# Side-chain swaps in a nanobody designed against L-rhamnose mutarotase

The target is bacterial L-rhamnose mutarotase: MLRKAFVMSVFPDSHDEYQRRHNPIWPELAEVLKNHGAHHYSIFLDKQRNLLFGYVEVESEARWEAIAQTDVCQRWWKHMGDVMPSNPDNSPISDALDPVFYLD

The starting nanobody, numbered sequentially along its chain, is: ELQLVESGGGLVQAGGSLTVSCAASGDFSGIYKMGWSRQAPGKERELVAEITRRGRTNYADTVKGRFTISRDNAKNTLYLQMNSLKPEDTAMYYCAAEYYRGGRFLYHWGQGTQVTVSG

Computed backbone of the complex, before any changes:
Amino acid sequence: MLRKAFVMSVFPDSHDEYQRRHNPIWPELAEVLKNHGAHHYSIFLDKQRNLLFGYVEVESEARWEAIAQTDVCQRWWKHMGDVMPSNPDNSPISDALDPVFYLD
Amino acid sequence: ELQLVESGGGLVQAGGSLTVSCAASGDFSGIYKMGWSRQAPGKERELVAEITRRGRTNYADTVKGRFTISRDNAKNTLYLQMNSLKPEDTAMYYCAAEYYRGGRFLYHWGQGTQVTVSG
């Protein structure tokens, strides 16, 4: 599996709401993520810097990227738009992180 | 590509009311908060009121109870209702948007609309 890490942001007044919406996420979204080969998906919040650090293990890049084309994901993105910065297509503004260390 | 266009300024008598508006166009998806600042001749620009994406407001002490900020997210329009106006409220009123990109907050300003309170 491929290891992916990325950083996003959350609005300063929306930390608790972001957490509430992910506990739990929509059942349909969880199913889409699992059906597209996502595993061990975690998101961590740096409250001081308003940063969200995501980590996920994926079976393939293509299946991971295909999640964006699903109706469920597009609806989730729009739903999250009032708590976090997003692109014009509603996707979260996100930057990929480079791996620098791994211990098995 | 974000544009902010203010309107609704003008001349008003002391004790009167006025609403100024700010229309946002372009890429507004990342806007965290919007607000109004004002600058009188010879003075520094000062915050008047602001409202976050989720509706939390903040007002300068000098306008509390007299001014009301509101936001119409469907129209991407910001309003400032100004009541009980005083000559000291005379200023150029600027719309501003704080948006978040690349881990930083950035500001975009409109061109301003003049409010003049006489009498």
């Amino acid at each position: 599996m491929l290891r992916k890490a990325f950083v996003m942001s959350v609005f300063p007044d929306s930390h608790d709401e972001y957490q509430r919406r992910h506990n739990p996420i929509w059942p349909e979204l969880a199913e889409v993520l699992k059906n597209h080969g996502a595993h061990h998906y975690s998101i961590f919040l740096d409250k001081q810097r308003n940063l969200l650090f995501g980590y996920v293990e994926v079976e393939s890049e293509a299946r991971w990227e295909a999640i964006a084309q699903t109706d469920v994901c597009q609806r989730w993105w729009k739903h999250m738009g009032d708590v976090m910065p997003s692109n014009p297509d509603n996707s979260p503004i996100s930057d990929a992180l480079d791996p620098v260390f791994y211990l098995d | 590509e974000l544009q902010l266009v203010e309107s609704g300024g003008g001349l008003v008598q002391a004790g009167g009311s006025l609403t100024v508006s700010c229309a946002a166009s372009g890429d507004f998806s990342g806007i965290y908060k919007m607000g109004w600042s004002r600058q009188a001749p010879g003075k520094e620009r000062e915050l008047v009121a602001e409202i976050t994406r989720r509706g939390r407001t903040n007002y300068a002490d000098t306008v509390k109870g007299r001014f009301t900020i509101s936001r119409d997210n469907a129209k991407n329009t910001l309003y400032l209702q100004m009541n009980s106006l005083k000559p000291e409220d005379t200023a150029m009123y600027y719309c501003a948007a704080e948006y978040y990109r690349g881990g930083r907050f950035l500001y975009h300003w409109g061109q301003g609309t003049q409010v003049t309170v006489s009498g």

All structures and effects on binding described here are computational predictions, untested by experiment.

## 1. Position 54, R to H

Swapping R to H at position 54, in the binder's CDR2, ranks worse than the starting design, which remains the current lead. R54 lies against target E17 and forms a salt bridge with D82, despite the like charge of nearby target R21. The variant cannot be placed confidently, perhaps because the shorter, mostly uncharged histidine suits these acidic residues less well.

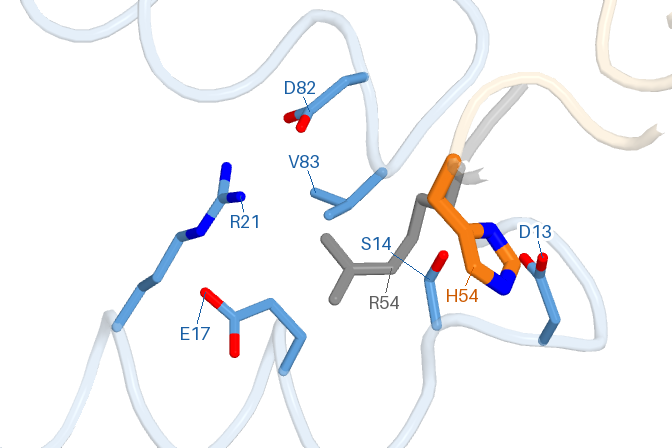
R to H at position 54, overlaid on the earlier pose, with the old side chain gray, the new one orange and target residues, including E17, R21 and D82, blue. These views use one predicted model apiece and draw its polar contacts as dashes; the discussion ignores those that don't recur across predictions.

## 2. Position 29, S to N

In CDR1, S to N at position 29 is predicted to be beneficial and gives the new lead. Serine only grazes target loop residues S86, N87 and P88. Asparagine rests against S86 and hydrogen-bonds to it and to the N87 backbone, suggesting that the longer amide reaches the loop more easily.

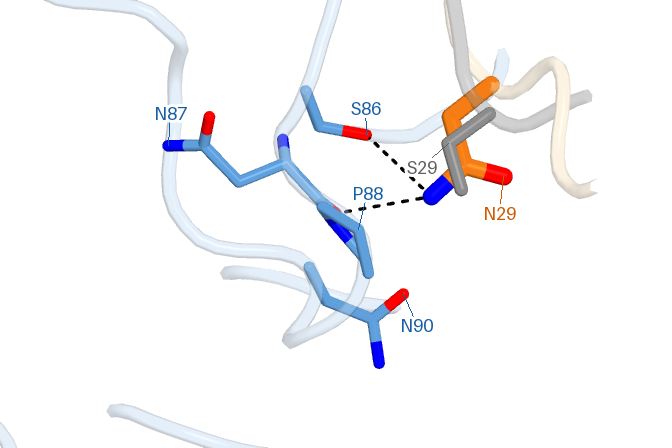
S to N at position 29, beside target S86, N87, P88 and N90.

## 3. Position 52, T to Y

The variant with T to Y at position 52, in CDR2, ranks worse than the current lead. Threonine sits against target D13 and hydrogen-bonds to it, whereas tyrosine makes only glancing contact. Both carry a hydroxyl, but the ring probably holds it too far out.

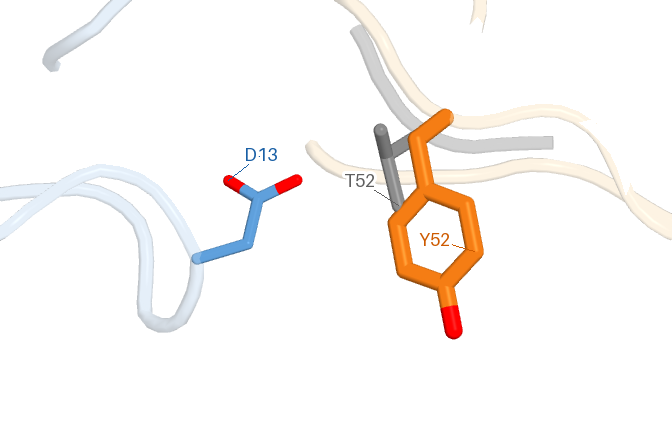
T to Y at position 52, with target D13.

## 4. Position 105, F to I

Changing F to I at position 105, in CDR3, is predicted to be neutral and is not carried forward. Phenylalanine leans on target P12, while isoleucine finds no lasting partner, so this ring contact appears to contribute little.

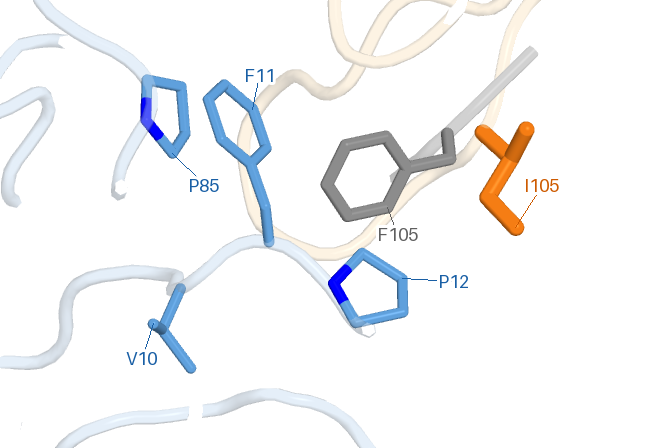
F to I at position 105, with target V10, F11, P12 and P85.

## 5. Position 29, N to D

N to D at position 29 is predicted to be strongly deleterious. Asparagine hydrogen-bonds to target S86 and the N87 backbone, but the variant has no reliable pose. Although similar in shape, aspartate adds a negative charge and lacks the amide's hydrogen-bond donor, and either difference could be responsible.

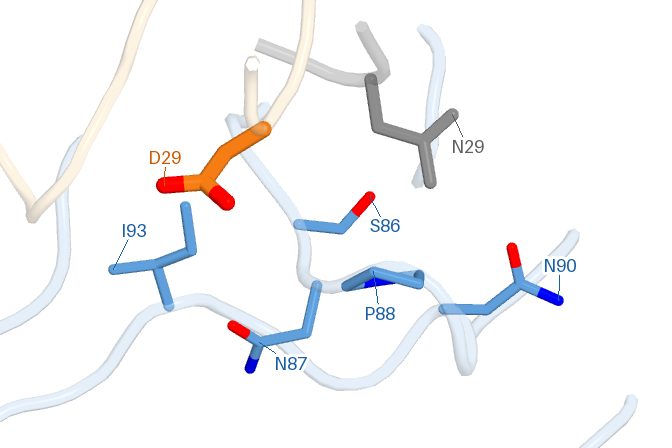
N to D at position 29, overlaid on the earlier pose near target S86, N87 and P88.

## 6. Position 52, T to R

With T to R at position 52, the design ranks far worse. Arginine might seem a natural partner for target D13, yet threonine's hydrogen bond gives way to an uncertain binding mode. Fit apparently matters more here than complementary charge.

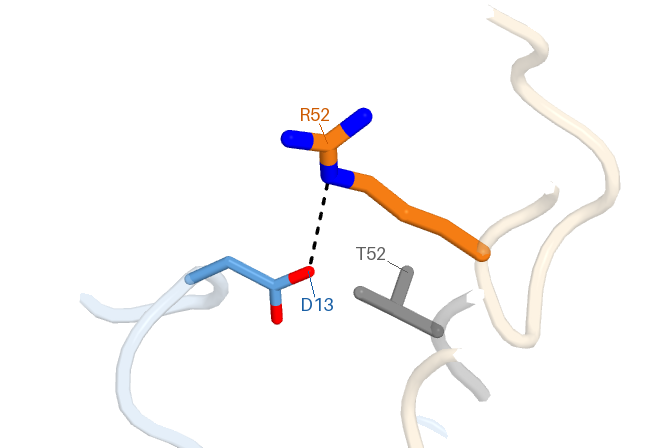
T to R at position 52, beside target D13.

## 7. Position 54, R to Y

The swap of R to Y at position 54 is predicted to destabilize the complex. In the current lead, arginine contacts target E17 and D82; with tyrosine, no dependable arrangement emerges. Together with the histidine result, this suggests a preference for a long, positive side chain.

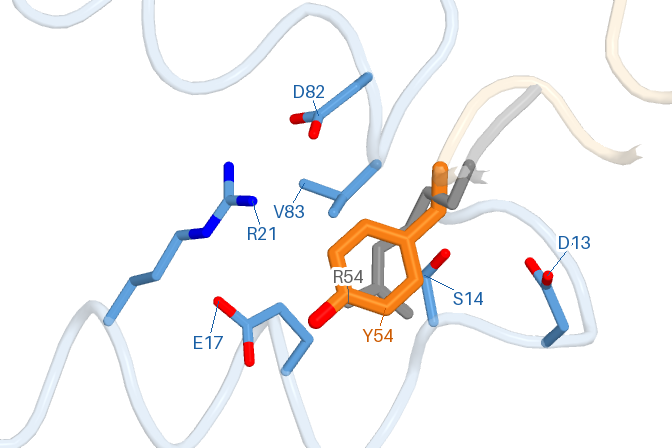
R to Y at position 54, with target E17, R21 and D82.

## 8. Position 100, Y to V

In CDR3, Y to V at position 100 ranks worse, so tyrosine stays. Tyrosine lies against target P85, and valine keeps that contact while adding target F11. The contacts alone therefore do not explain the decline.

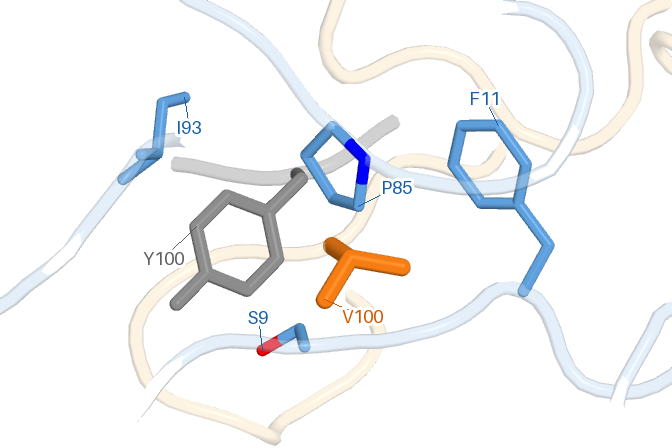
Y to V at position 100, among target S9, F11, P85 and I93.

## 9. Position 53, R to H

A large destabilization is predicted for R to H at position 53, in CDR2. Arginine lies against target F11 and D82 and hydrogen-bonds to the G81 backbone. The variant's placement is uncertain, plausibly because histidine is too short to combine this packing with the backbone bond.

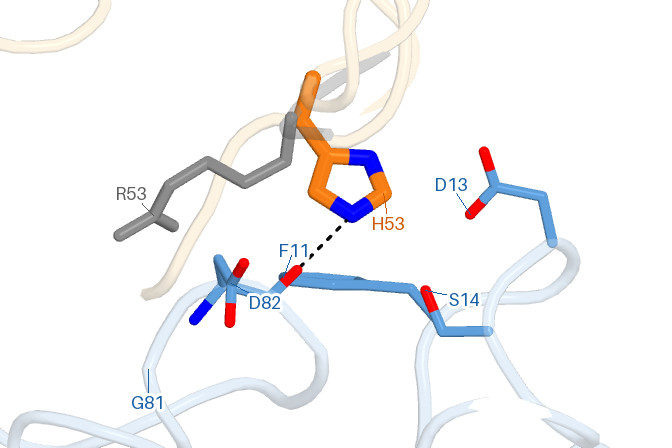
R to H at position 53, near target F11, G81 and D82.

## 10. Position 52, T to P

T to P at position 52 ranks far worse, and no convincing pose is found. Proline has no hydroxyl to offer target D13 and may also distort CDR2. All three replacements are consistent with a need for a compact hydrogen-bond donor.

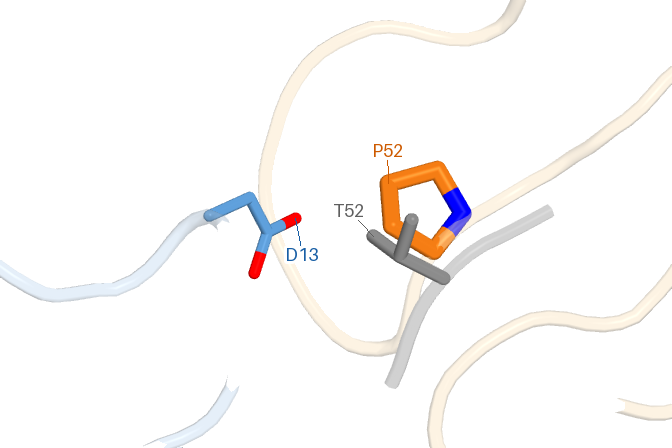
T to P at position 52, shown with target D13.

## 11. Position 30, G to R

Swapping G to R at position 30, in CDR1, is predicted to stabilize the complex greatly, and R30 joins N29 in the current lead. Glycine only brushes target F11 and P85, whereas arginine settles against target I93. No salt bridge appears, so the gain may come from its hydrocarbon stem covering a nonpolar surface.

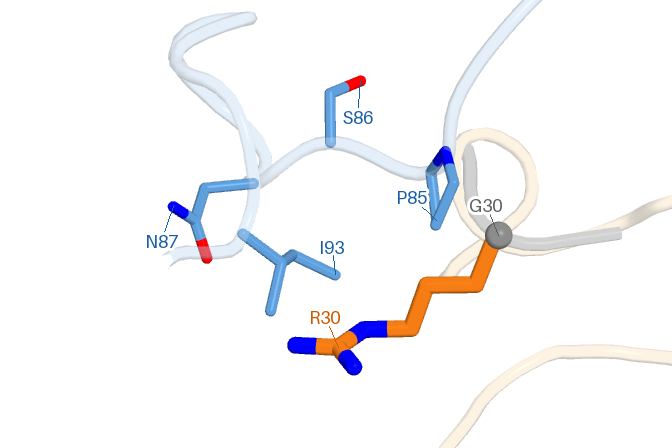
G to R at position 30, with target P85, S86, N87 and I93.

## 12. Position 101, R to D

R to D at position 101 ranks about level with the current lead and is not adopted. Neither residue at this CDR3 site engages the target consistently, which probably explains why even a charge reversal is tolerated.

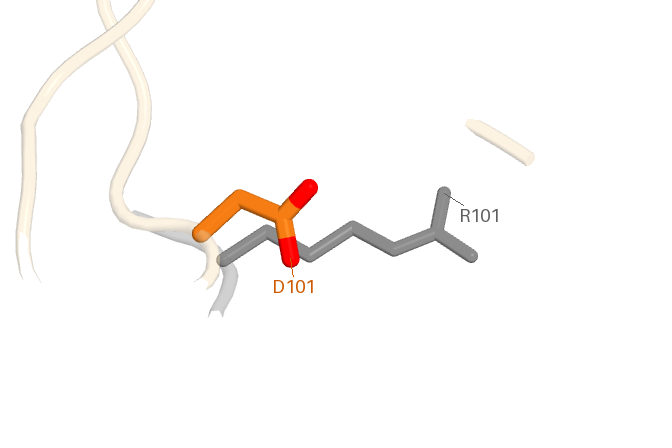
R to D at position 101, with no target residue close enough to draw.

## 13. Position 102, G to N

The prediction for G to N at position 102, also in CDR3, is neutral, and glycine is retained. Neither residue makes sustained contact with the target. Elsewhere, a hydrogen bond that the current lead forms between binder N29 and target N90 disappears at no evident cost.

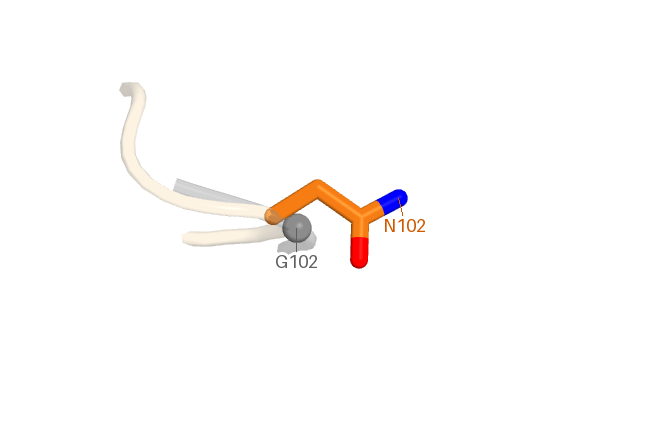
G to N at position 102, with no target residue in drawing range.

## 14. Position 28, F to I

F to I at position 28, in CDR1, ranks better and is carried forward alongside N29 and R30. The contacts do not account for this gain. Neither side chain holds onto the target, and hydrogen bonds are lost from binder N29 to target S86 and N90, and from binder Y100 to target S9. An indirect effect on the shape of CDR1 is possible.

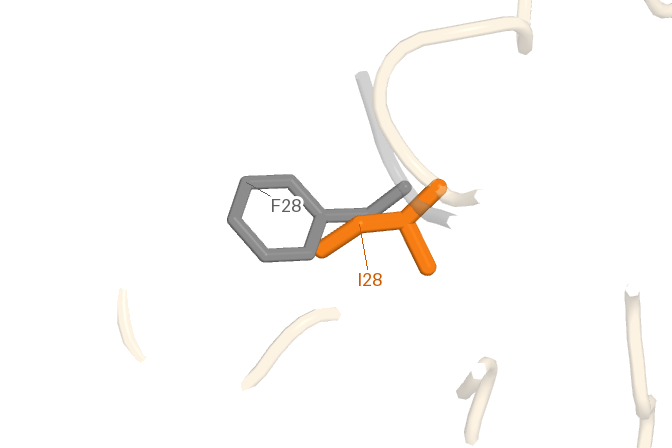
F to I at position 28, with no target residue near enough to show.

## 15. Position 32, Y to M

The CDR1 swap of Y to M at position 32 is predicted to be highly deleterious. Tyrosine spans target F11, P12 and D13, while methionine retains only F11 and P12. Target D13 also loses its hydrogen bond with binder T52 and its contact with binder R56, and the salt bridge from binder R54 moves from target D82 to E17. The ring may thus help keep CDR2 aligned with the target.

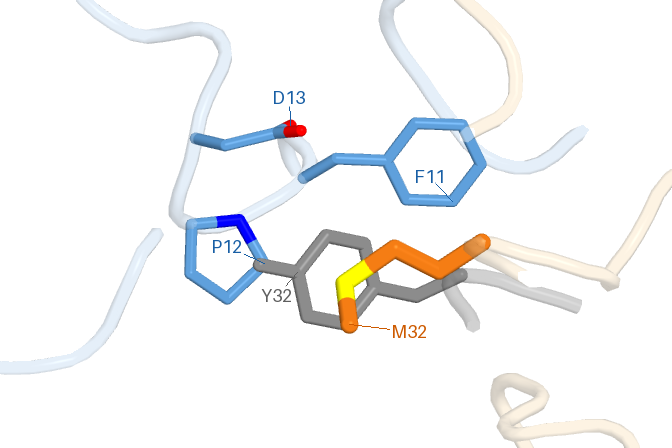
Y to M at position 32, beside target F11, P12 and D13.

## 16. Position 29, N to S

Reverting N to S at position 29 ranks far worse. Serine preserves the current lead's main-chain hydrogen bond with target S86 and also bonds to that residue's backbone, but loses the packing against S86 and the bond to the N87 backbone. Binder Y100 regains its bond to target S9, while binder R54 loses its salt bridge to target D82. Asparagine's reach again seems important.

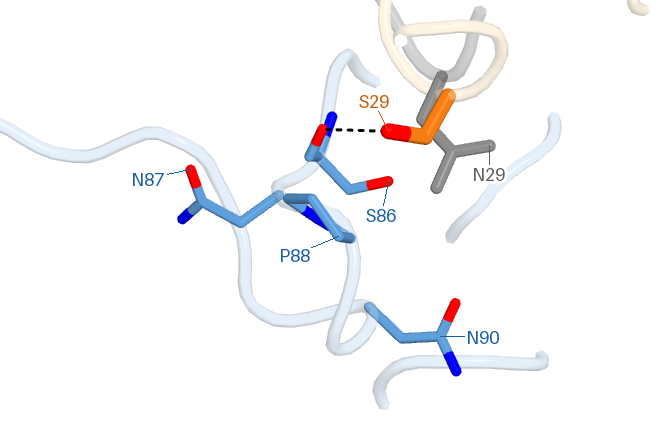
N to S at position 29, with target S86, N87, P88 and N90.

## 17. Position 29, N to P

N to P at position 29 is predicted to destabilize the complex severely. Proline has neither a backbone NH nor a side-chain amide, so it probably cannot reproduce asparagine's hydrogen bonds to target S86 and N87. The variant's pose is too uncertain to confirm this.

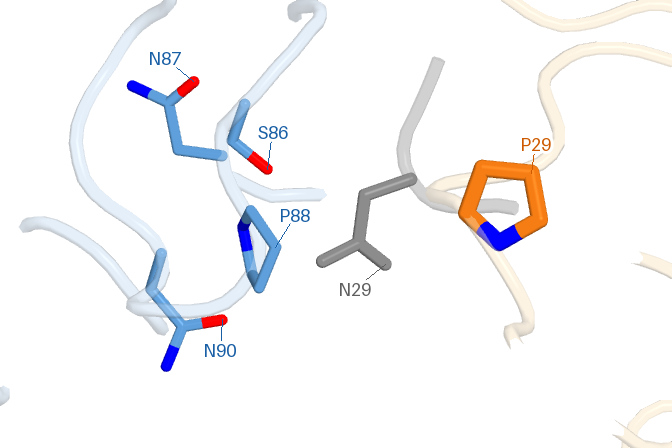
N to P at position 29, near target S86, N87, P88 and N90.

## 18. Position 32, Y to R

The variant carrying Y to R at position 32 ranks far worse. Arginine keeps contact with target F11 and forms a salt bridge with D13, but leaves P12. Binder N29 and Y100 gain hydrogen bonds to target N90 and S9, respectively. However, CDR2 loses the T52 bond to target D13, the R53 contact with target F11 and the R54 bridge to target D82. As with methionine, removing the ring seems to unsettle neighboring interactions.

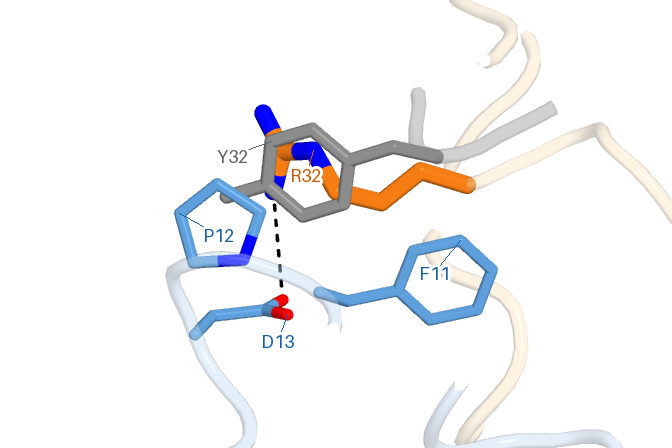
Y to R at position 32, with target F11, P12 and D13.

## 19. Position 29, N to F

A strongly deleterious effect is predicted for N to F at position 29. Phenylalanine keeps the main-chain bond with target S86 and lies against N87 and P88, but its ring cannot replace the bond to the N87 backbone. Binder R54 also loses its bridge to target D82, and binder R56 its contact with target D13. Nonpolar bulk appears a poor substitute for the amide.

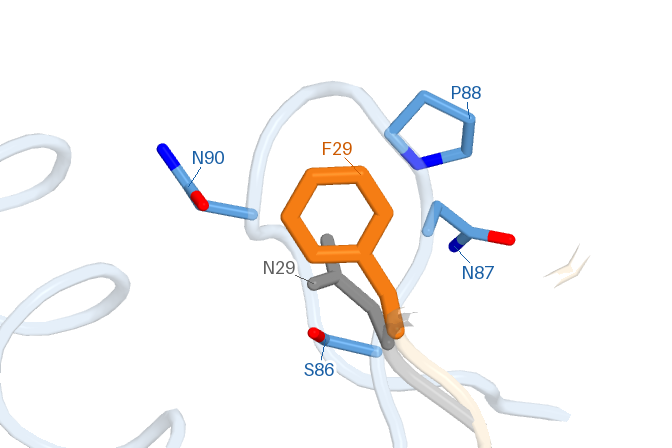
N to F at position 29, beside target S86, N87, P88 and N90.

## What the predictions favor

The best design combines F to I at position 28, S to N at position 29 and G to R at position 30. It ranks far better than the start, and its interface is modeled with confidence.

Its sequence is: ELQLVESGGGLVQAGGSLTVSCAASGDINRIYKMGWSRQAPGKERELVAEITRRGRTNYADTVKGRFTISRDNAKNTLYLQMNSLKPEDTAMYYCAAEYYRGGRFLYHWGQGTQVTVSG

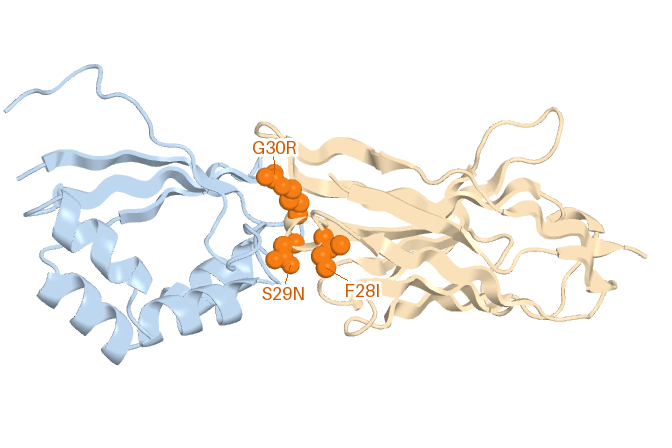
The final complex, with the target pale blue, the binder pale orange and the changed side chains I28, N29 and R30 as orange spheres.

The modeled site consists mostly of target loops. In the binder's CDR1, the predictions favor an amide at position 29 for target S86 and N87, a long side chain such as arginine at 30 for target I93, and tyrosine at 32 across target F11, P12 and D13. Isoleucine is preferred to phenylalanine at 28, for reasons that remain unclear.

In CDR2, they favor a small hydroxyl-bearing residue at 52 for target D13, which the unvaried binder R56 also engages. Arginine is preferred at 53 for target F11, G81 and D82, and at 54 for target E17 and D82. In CDR3, tyrosine ranks above valine at 100, while positions 101, 102 and 105 tolerate the swaps tried.

The predictions argue against replacing N29 or Y32, placing bulk or proline at 52, and exchanging R53 or R54 for the ring side chains tried. They also caution against choosing by charge alone, since arginine ranks far worse at both 32 and 52 despite the nearby target D13.